Our starting design is a nanobody that lays all three CDR loops across the helices, strands and loops of its target, a polyketide cyclase/dehydrase from Pseudomonadota. The structures and binding effects described here, however believable, are computed and not measured.

The target: MSNATQATASYSHDTIAPAATIWALFKAVSDWKNWNAGVHDCSLEGPFATGSWFTMVLPDQDVIRSQLVEVTEPRLFTDETTLGDVVVRVTHQINPLPDGRNRITYEIGVTGENAQDICTGVSSDFPQVLQGLVAKAEGRV

The starting binder: DVQLQASGGGSVQAGGSLRLSCVASQNISRFLFIGWYRQVPGSQRERVALISIAGITYAGSVEGRFTISRDNAKNSIYLQMNNLKPEDSAVYYCRASNSRTYWGQGTQVTVSS

The two are predicted to dock like this:
């Protein structure tokens, strides 16, 4: 066994946008396509709450189904995607900074075969996703 | 920034076999979706075979004759094509994707009767 069956990574972006504005963008799952270039379409089944499922269509029509496994409004949510024996979790956090801004953090955790490679591949666009989110939250797009 | 180089095409008589290869410039185990597509001039590109972490799927017209596989150590994706038919003639493209999709430049397969 050359690699561990667990891998994590973390990406952050600071913003002047209020936490409530950022949280509203998280809750509006059907609008994620408007700021997340990795999403062609996305739909939520039920409320934005722990236990609900959402379905994400990628730009080439591949479909991923994920479950909200933790929702702590307005601070964080975690989604979980199971793909065979591999589990991908992404936690999205909003934390206040001393200067009155907010830090948005995406933390990814992967378990299963090839976890490090999958973690790297899935999170490779997270810097661009965060830039899009911040631009939307700040009213620039 | 991810490059895919497809090869292994050529001319073969009906009933023959070919093995396509696609070498990636980056580690292919980082992609959720890896596949082979084909295109005949004037038609849309169609999916032939797909590996995802959840499983392998084939187009109905090739099931039982084609086998997709991967070798992560060689950053390579393969398509074994057996019992080839003239209607399999096309340019074959490999694909790797997560949110962003990368395509190979294609390799021509020509099957004569």
């Amino acid at each position: 066994m050359s690699n561990a069956t667990q891998a994590t990574a973390s990406y952050s972006h600071d913003t002047i946008a209020p936490a409530a504005t950022i949280w509203a963008l998280f809750k509006a799952v059907s609008d994620w396509k408007n700021w997340n270039a990795g999403v062609h379409d996305c739909s939520l089944e039920g409320p934005f709450a722990t236990g609900s499922w959402f379905t994400m269509v990628l730009p080439d029509q591949d479909v991923i189904r994920s479950q909200l496994v933790e929702v702590t409004e307005p601070r964080l949510f975690t989604d979980e995607t199971t793909l065979g024996d591999v589990v991908v979790r992404v936690t999205h956090q909003i934390n206040p900074l001393p200067d009155g801004r907010n830090r948005i953090t995406y933390e990814i955790g992967v378990t299963g075969e090839n976890a490090q490679d999958i973690c790297t591949g899935v999170s490779s666009d997270f810097p661009q996703v965060l830039q899009g989110l911040v631009a939307k939250a700040e009213g620039r797009v | 920034d991810v490059q895919l180089q497809a090869s292994g095409g050529g001319s073969v008589q009906a009933g023959g076999s070919l093995r396509l290869s696609c070498v990636a410039s980056q580690n292919i185990s980082r992609f959720l979706f890896i596949g082979w597509y084909r295109q005949v001039p004037g038609s849309q590109r169609e999916r032939v075979a797909l590996i995802s972490i959840a499983g392998i799927t084939y187009a109905g017209s090739v099931e039982g004759r084609f086998t997709i596989s991967r070798d992560n150590a060689k950053n390579s994706i393969y398509l074994q094509m057996n019992n080839l038919k003239p209607e399999d003639s096309a340019v074959y493209y490999c694909r790797a994707s997560n949110s962003r999709t990368y395509w190979g430049q294609g390799t021509q397969v020509t099957v004569s009767s």

Numbering runs sequentially along each chain, not by an antibody scheme. Binder residues L32, F33 and I53 cover a hydrophobic patch formed by target L58, I64, L83, V86, I118 and V122. Binder R47, R95 and T101 engage the target's acidic pair, D60 and D62. On the helical side, binder N27, S29 and R30 gather around target D117, while binder N98 and S99 hydrogen-bond to the target's G121 backbone and D125, respectively. Each round edits the best design so far, which we call the working design.

What happens if we pair F33->H in CDR1 with S99->M in CDR3? The pair is predicted to weaken binding. F33 rests against target L58, D62 and I64, and S99 touches target G38 while bonding to D125. The variant cannot be placed reliably. Histidine is more polar than phenylalanine and methionine lacks serine's hydroxyl, so either edit could be responsible.

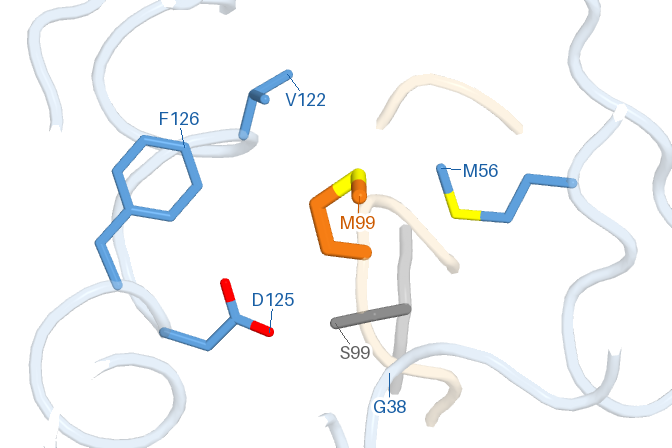
S99->M near target G38 and D125, with the old side chain gray, the new one orange and target residues blue. Dashes in these pictures mark polar contacts in a single prediction; only those that persist from model to model count as bonds in the text.

How does S29->W in CDR1 fare? It is inferior by the score. The small serine hydrogen-bonds to target D117 on a helix, whereas the tryptophan variant has no trustworthy pose. A bulky ring plausibly fits poorly so close to that aspartate.

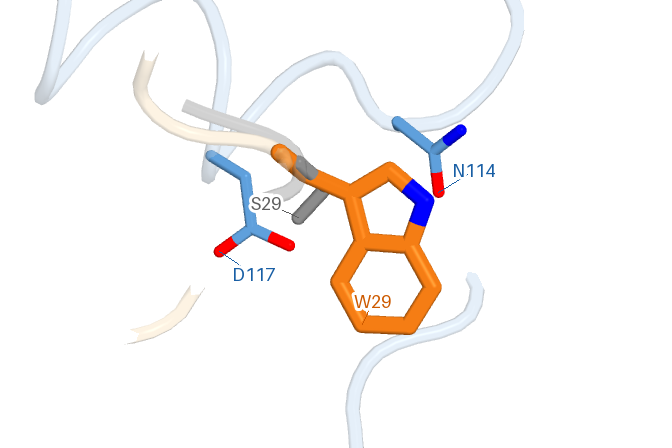
S29->W beside target N114 and D117.

And next door, what about R30->I? Predicted affinity is lower, so the starting design remains our working design. Arginine lies against target D117 and G121, and isoleucine trades its long, charged chain for a branched hydrocarbon. With no dependable placement for the variant, the contacts leave the cause open.

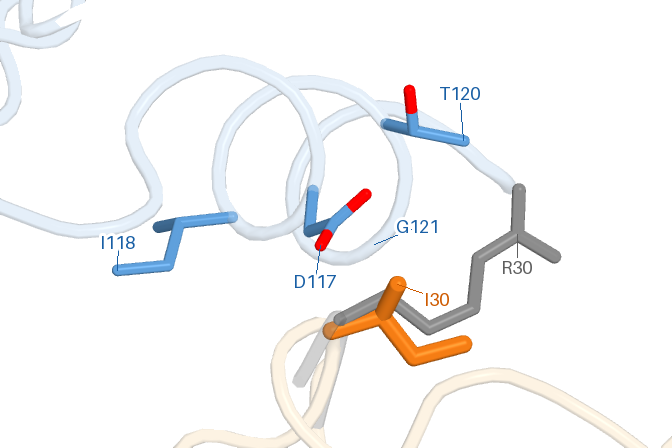
R30->I near target D117, T120 and G121.

What do we get from T57->E in CDR2 with T101->S in CDR3? Together they are expected to enhance affinity, and both enter the working design. Position 57 has no stable contact before or after, and S101 keeps threonine's hydrogen bond to target D60. Binder W103 now reaches D60 too, although R95 loses its salt bridge to that residue and I53 loses touch with target I118. Removing a methyl group may let the loop settle differently, but we cannot credit either edit alone.

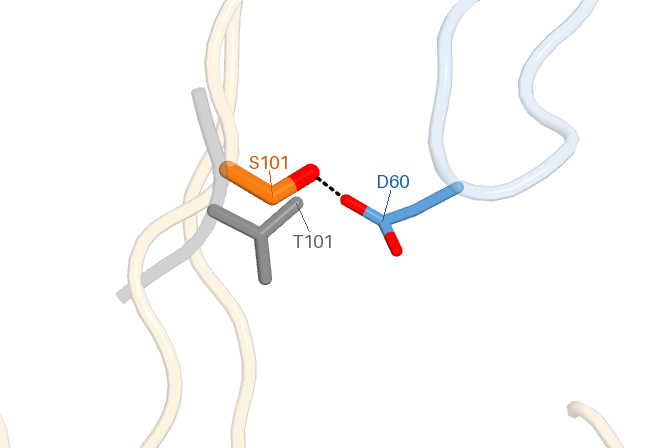
T101->S beside target D60.

Suppose we make S29->Y and R30->L together in CDR1? This round is predicted to weaken binding greatly. Both original residues touch target D117, the serine through a hydrogen bond, and no convincing pose emerges once they are replaced. Tyrosine, like tryptophan, may be too large for position 29, though the leucine could contribute.

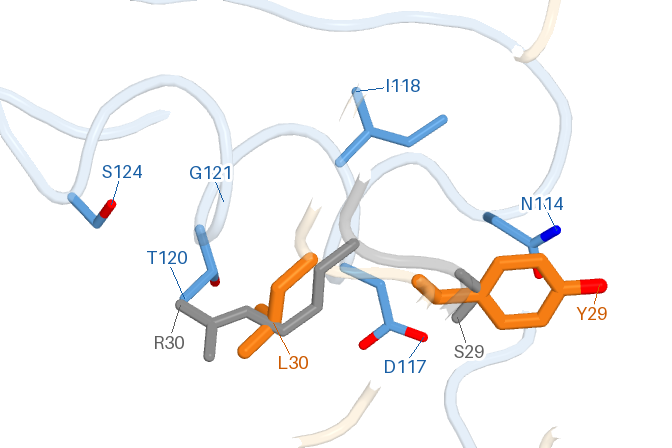
S29->Y and R30->L near target N114, D117 and G121.

What does R95->P do in CDR3? It is predicted to be very harmful. The arginine leans on target D60 and forms a salt bridge with D62, while the proline variant finds no reliable position. Proline removes the positive charge and constrains the backbone, so it probably costs the ion pair and may distort the base of the loop.

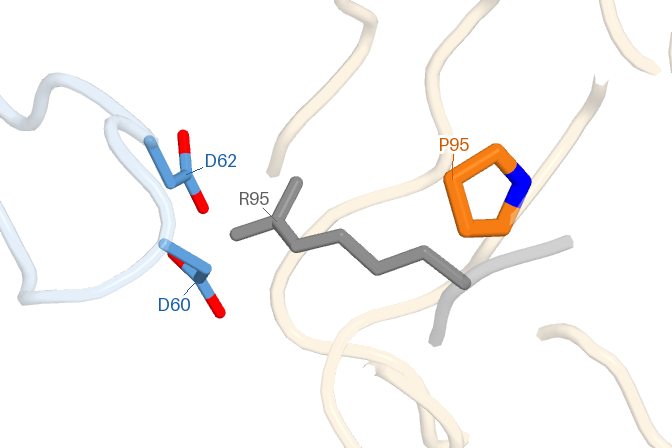
R95->P beside target D60 and D62.

How about F33->Y in CDR1 with S101->E in CDR3? Predicted affinity is much lower. In the working design, F33 touches target D62 and I64, and S101 bonds to target D60. The variant's contacts are uncertain. Glutamate would bring negative charge toward an aspartate, and tyrosine would add a hydroxyl at a partly hydrophobic site, so both are suspects.

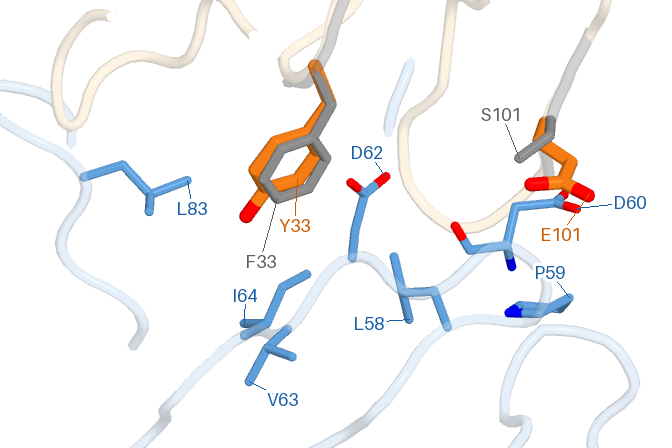
F33->Y and S101->E, laid onto the earlier design's pose, near target D60, D62 and I64.

What comes of I53->L in CDR2? It is superior by the score, and we carry it forward. Both isomers sit against L83 and V86 on the target's strands, so the contacts do not explain the gain. Perhaps moving the branch away from the backbone gives a more comfortable hydrophobic fit.

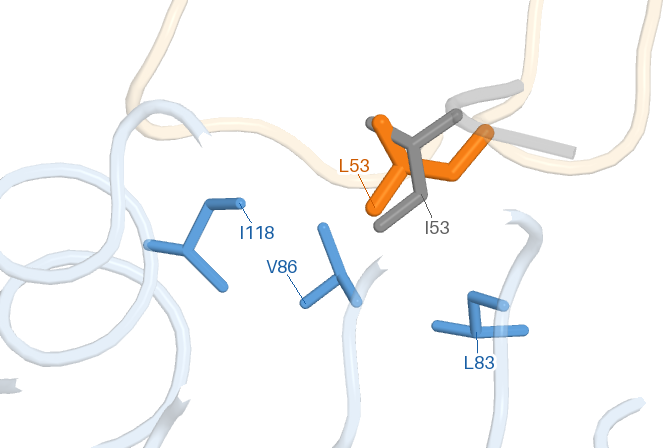
I53->L near target L83, V86 and I118.

And the opposite swap in CDR1, L32->I? This is predicted to strengthen binding and joins the working design. Target L83 and V122 remain the partners, one from a strand and one from a helix. Since size and chemistry hardly change, a better match of shape is a reasonable inference.

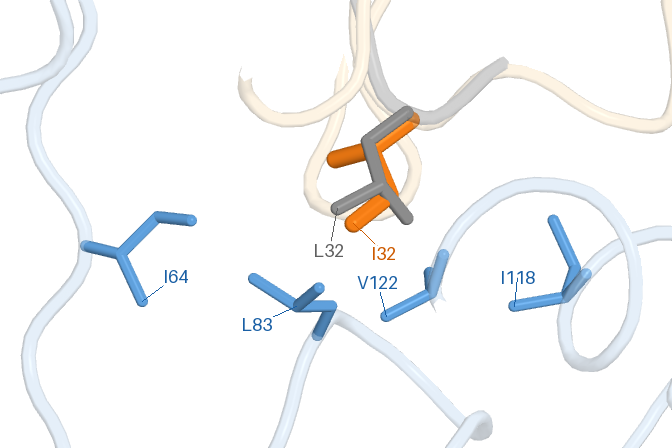
L32->I near target L83 and V122.

Where do L53->H in CDR2 and S97->N in CDR3 take us? They are expected to reduce affinity sharply. Like the leucine in the working design, histidine touches target L83, V86 and I118, and asparagine preserves serine's hydrogen bond to target D62. The contacts therefore offer no explanation. A polar ring on a hydrophobic patch may be costly, but the longer side chain at 97 might also matter.

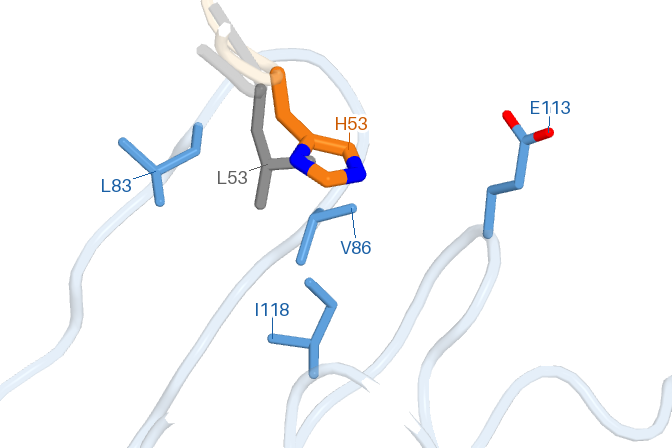
L53->H near target L83, V86 and I118.

What should we expect from I32->S in CDR1? It is far inferior by the score. Isoleucine spans target L83 and V122, and with serine the complex can no longer be modelled with confidence. A small polar residue presumably cannot cover the surface that both leucine and isoleucine reach.

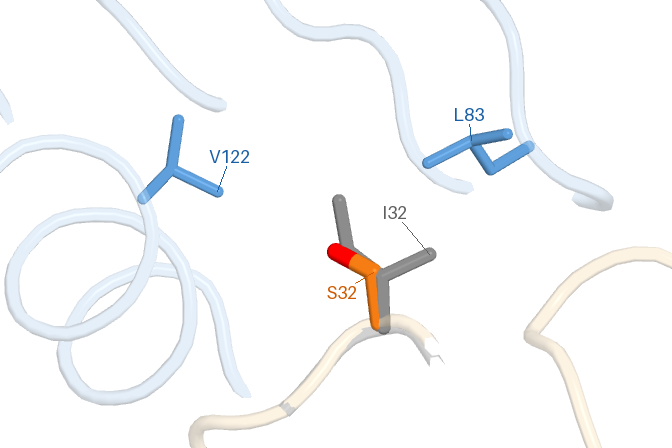
I32->S beside target L83 and V122.

What if CDR3 takes both S97->Y and S101->Y? The combination is predicted to be harmful. The serines hydrogen-bond to target D62 and D60, respectively. In their place, Y97 meets target L58 and I64, while Y101 meets L58 and bonds to D62. Binder Y37 gains contacts with both aspartates, and R95 moves its salt bridge from D62 to D60. Meanwhile, binder N98 and S99 lose their packing against target V122 and G38. The rings seem to rearrange the polar network at a cost that their new contacts do not repay.

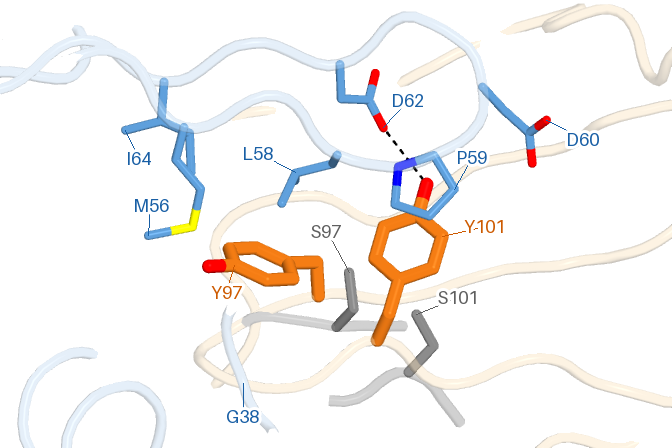
S97->Y and S101->Y near target L58, D60, D62 and I64.

Back in CDR1, how does R30->S compare? It is predicted to be harmless but brings no clear gain, so the working design stays as it is. Arginine here touches target D117 and T120, and serine keeps only D117. Apparently neither length nor positive charge is essential at position 30 in this design.

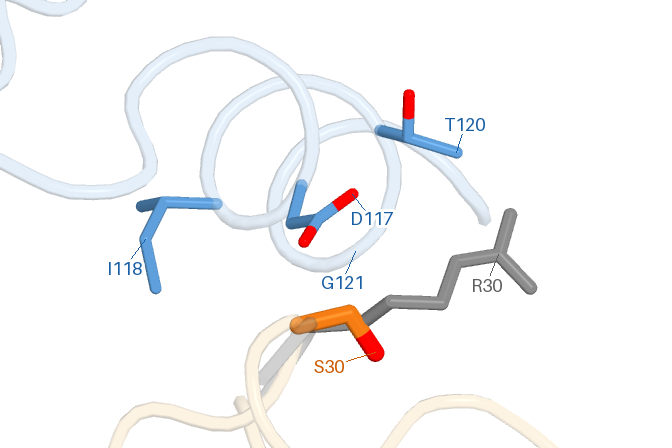
R30->S near target D117 and T120.

What follows from F33->Y in CDR1 with S101->T in CDR3? Predicted affinity is far lower. F33 lies on target L58, D62 and I64, and S101 bonds to target D60, but the variant has no credible pose to compare. Threonine made that same bond in the starting design, and both rounds containing Y33 fare badly. Suspicion thus falls on the tyrosine hydroxyl, although it has not been tested alone.

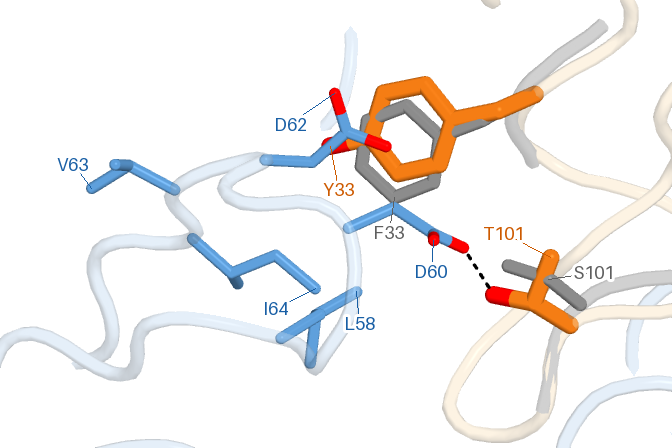
F33->Y and S101->T near target L58, D60, D62 and I64.

How does R30->I in CDR1 behave alongside G55->E in CDR2? The pair is predicted to be helpful, and both edits are kept. I30 touches target D117 and G121, where arginine touched D117 and T120, and position 55 makes no lasting contact in either form. Binder A54 gains packing against target L83, while S29 loses its hydrogen bond to target D117. Because R30->I alone was unfavorable in the starting design, the difference may come from E55, from the intervening edits, or from their combination.

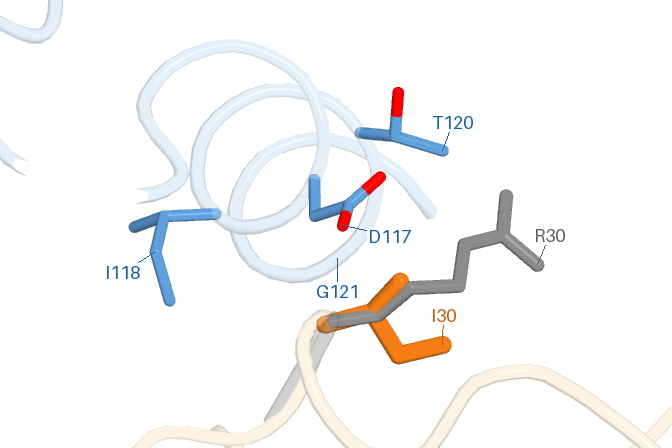
R30->I beside target D117, T120 and G121.

This working design is the best overall. It carries R30->I, L32->I, I53->L, G55->E, T57->E and T101->S, has a confidently modelled interface, and is far superior to the start by the score.

Its sequence: DVQLQASGGGSVQAGGSLRLSCVASQNISIFIFIGWYRQVPGSQRERVALISLAEIEYAGSVEGRFTISRDNAKNSIYLQMNNLKPEDSAVYYCRASNSRSYWGQGTQVTVSS

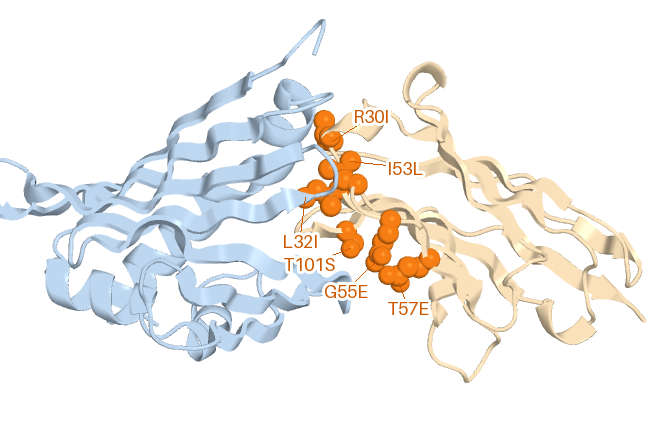
The whole final complex, with the target pale blue, the binder pale orange and side chains that differ from the start as orange spheres.

So what does this target want from a binder? The predictions favor a closely fitted hydrophobic center: isoleucine at binder position 32 against target L83 and V122, phenylalanine at 33 against L58 and I64, and leucine at 53 against L83, V86 and I118. Around it, they favor polar partners for the target's aspartates. Binder R47 and R95 form salt bridges with D62, the small serines at 97, 99 and 101 bond to D62, D125 and D60, and N27 bonds to D117. Binder N98 holds the backbone of target G121. The preference at binder position 30 appears to depend on context, and the glutamates at 55 and 57 have no demonstrated role of their own.

The predictions argue against serine at binder position 32, proline at 95 and a large ring at 29. On the less certain evidence of paired edits, they also disfavor polar rings at 33 and 53, larger residues at 97, and bulk or negative charge at 101.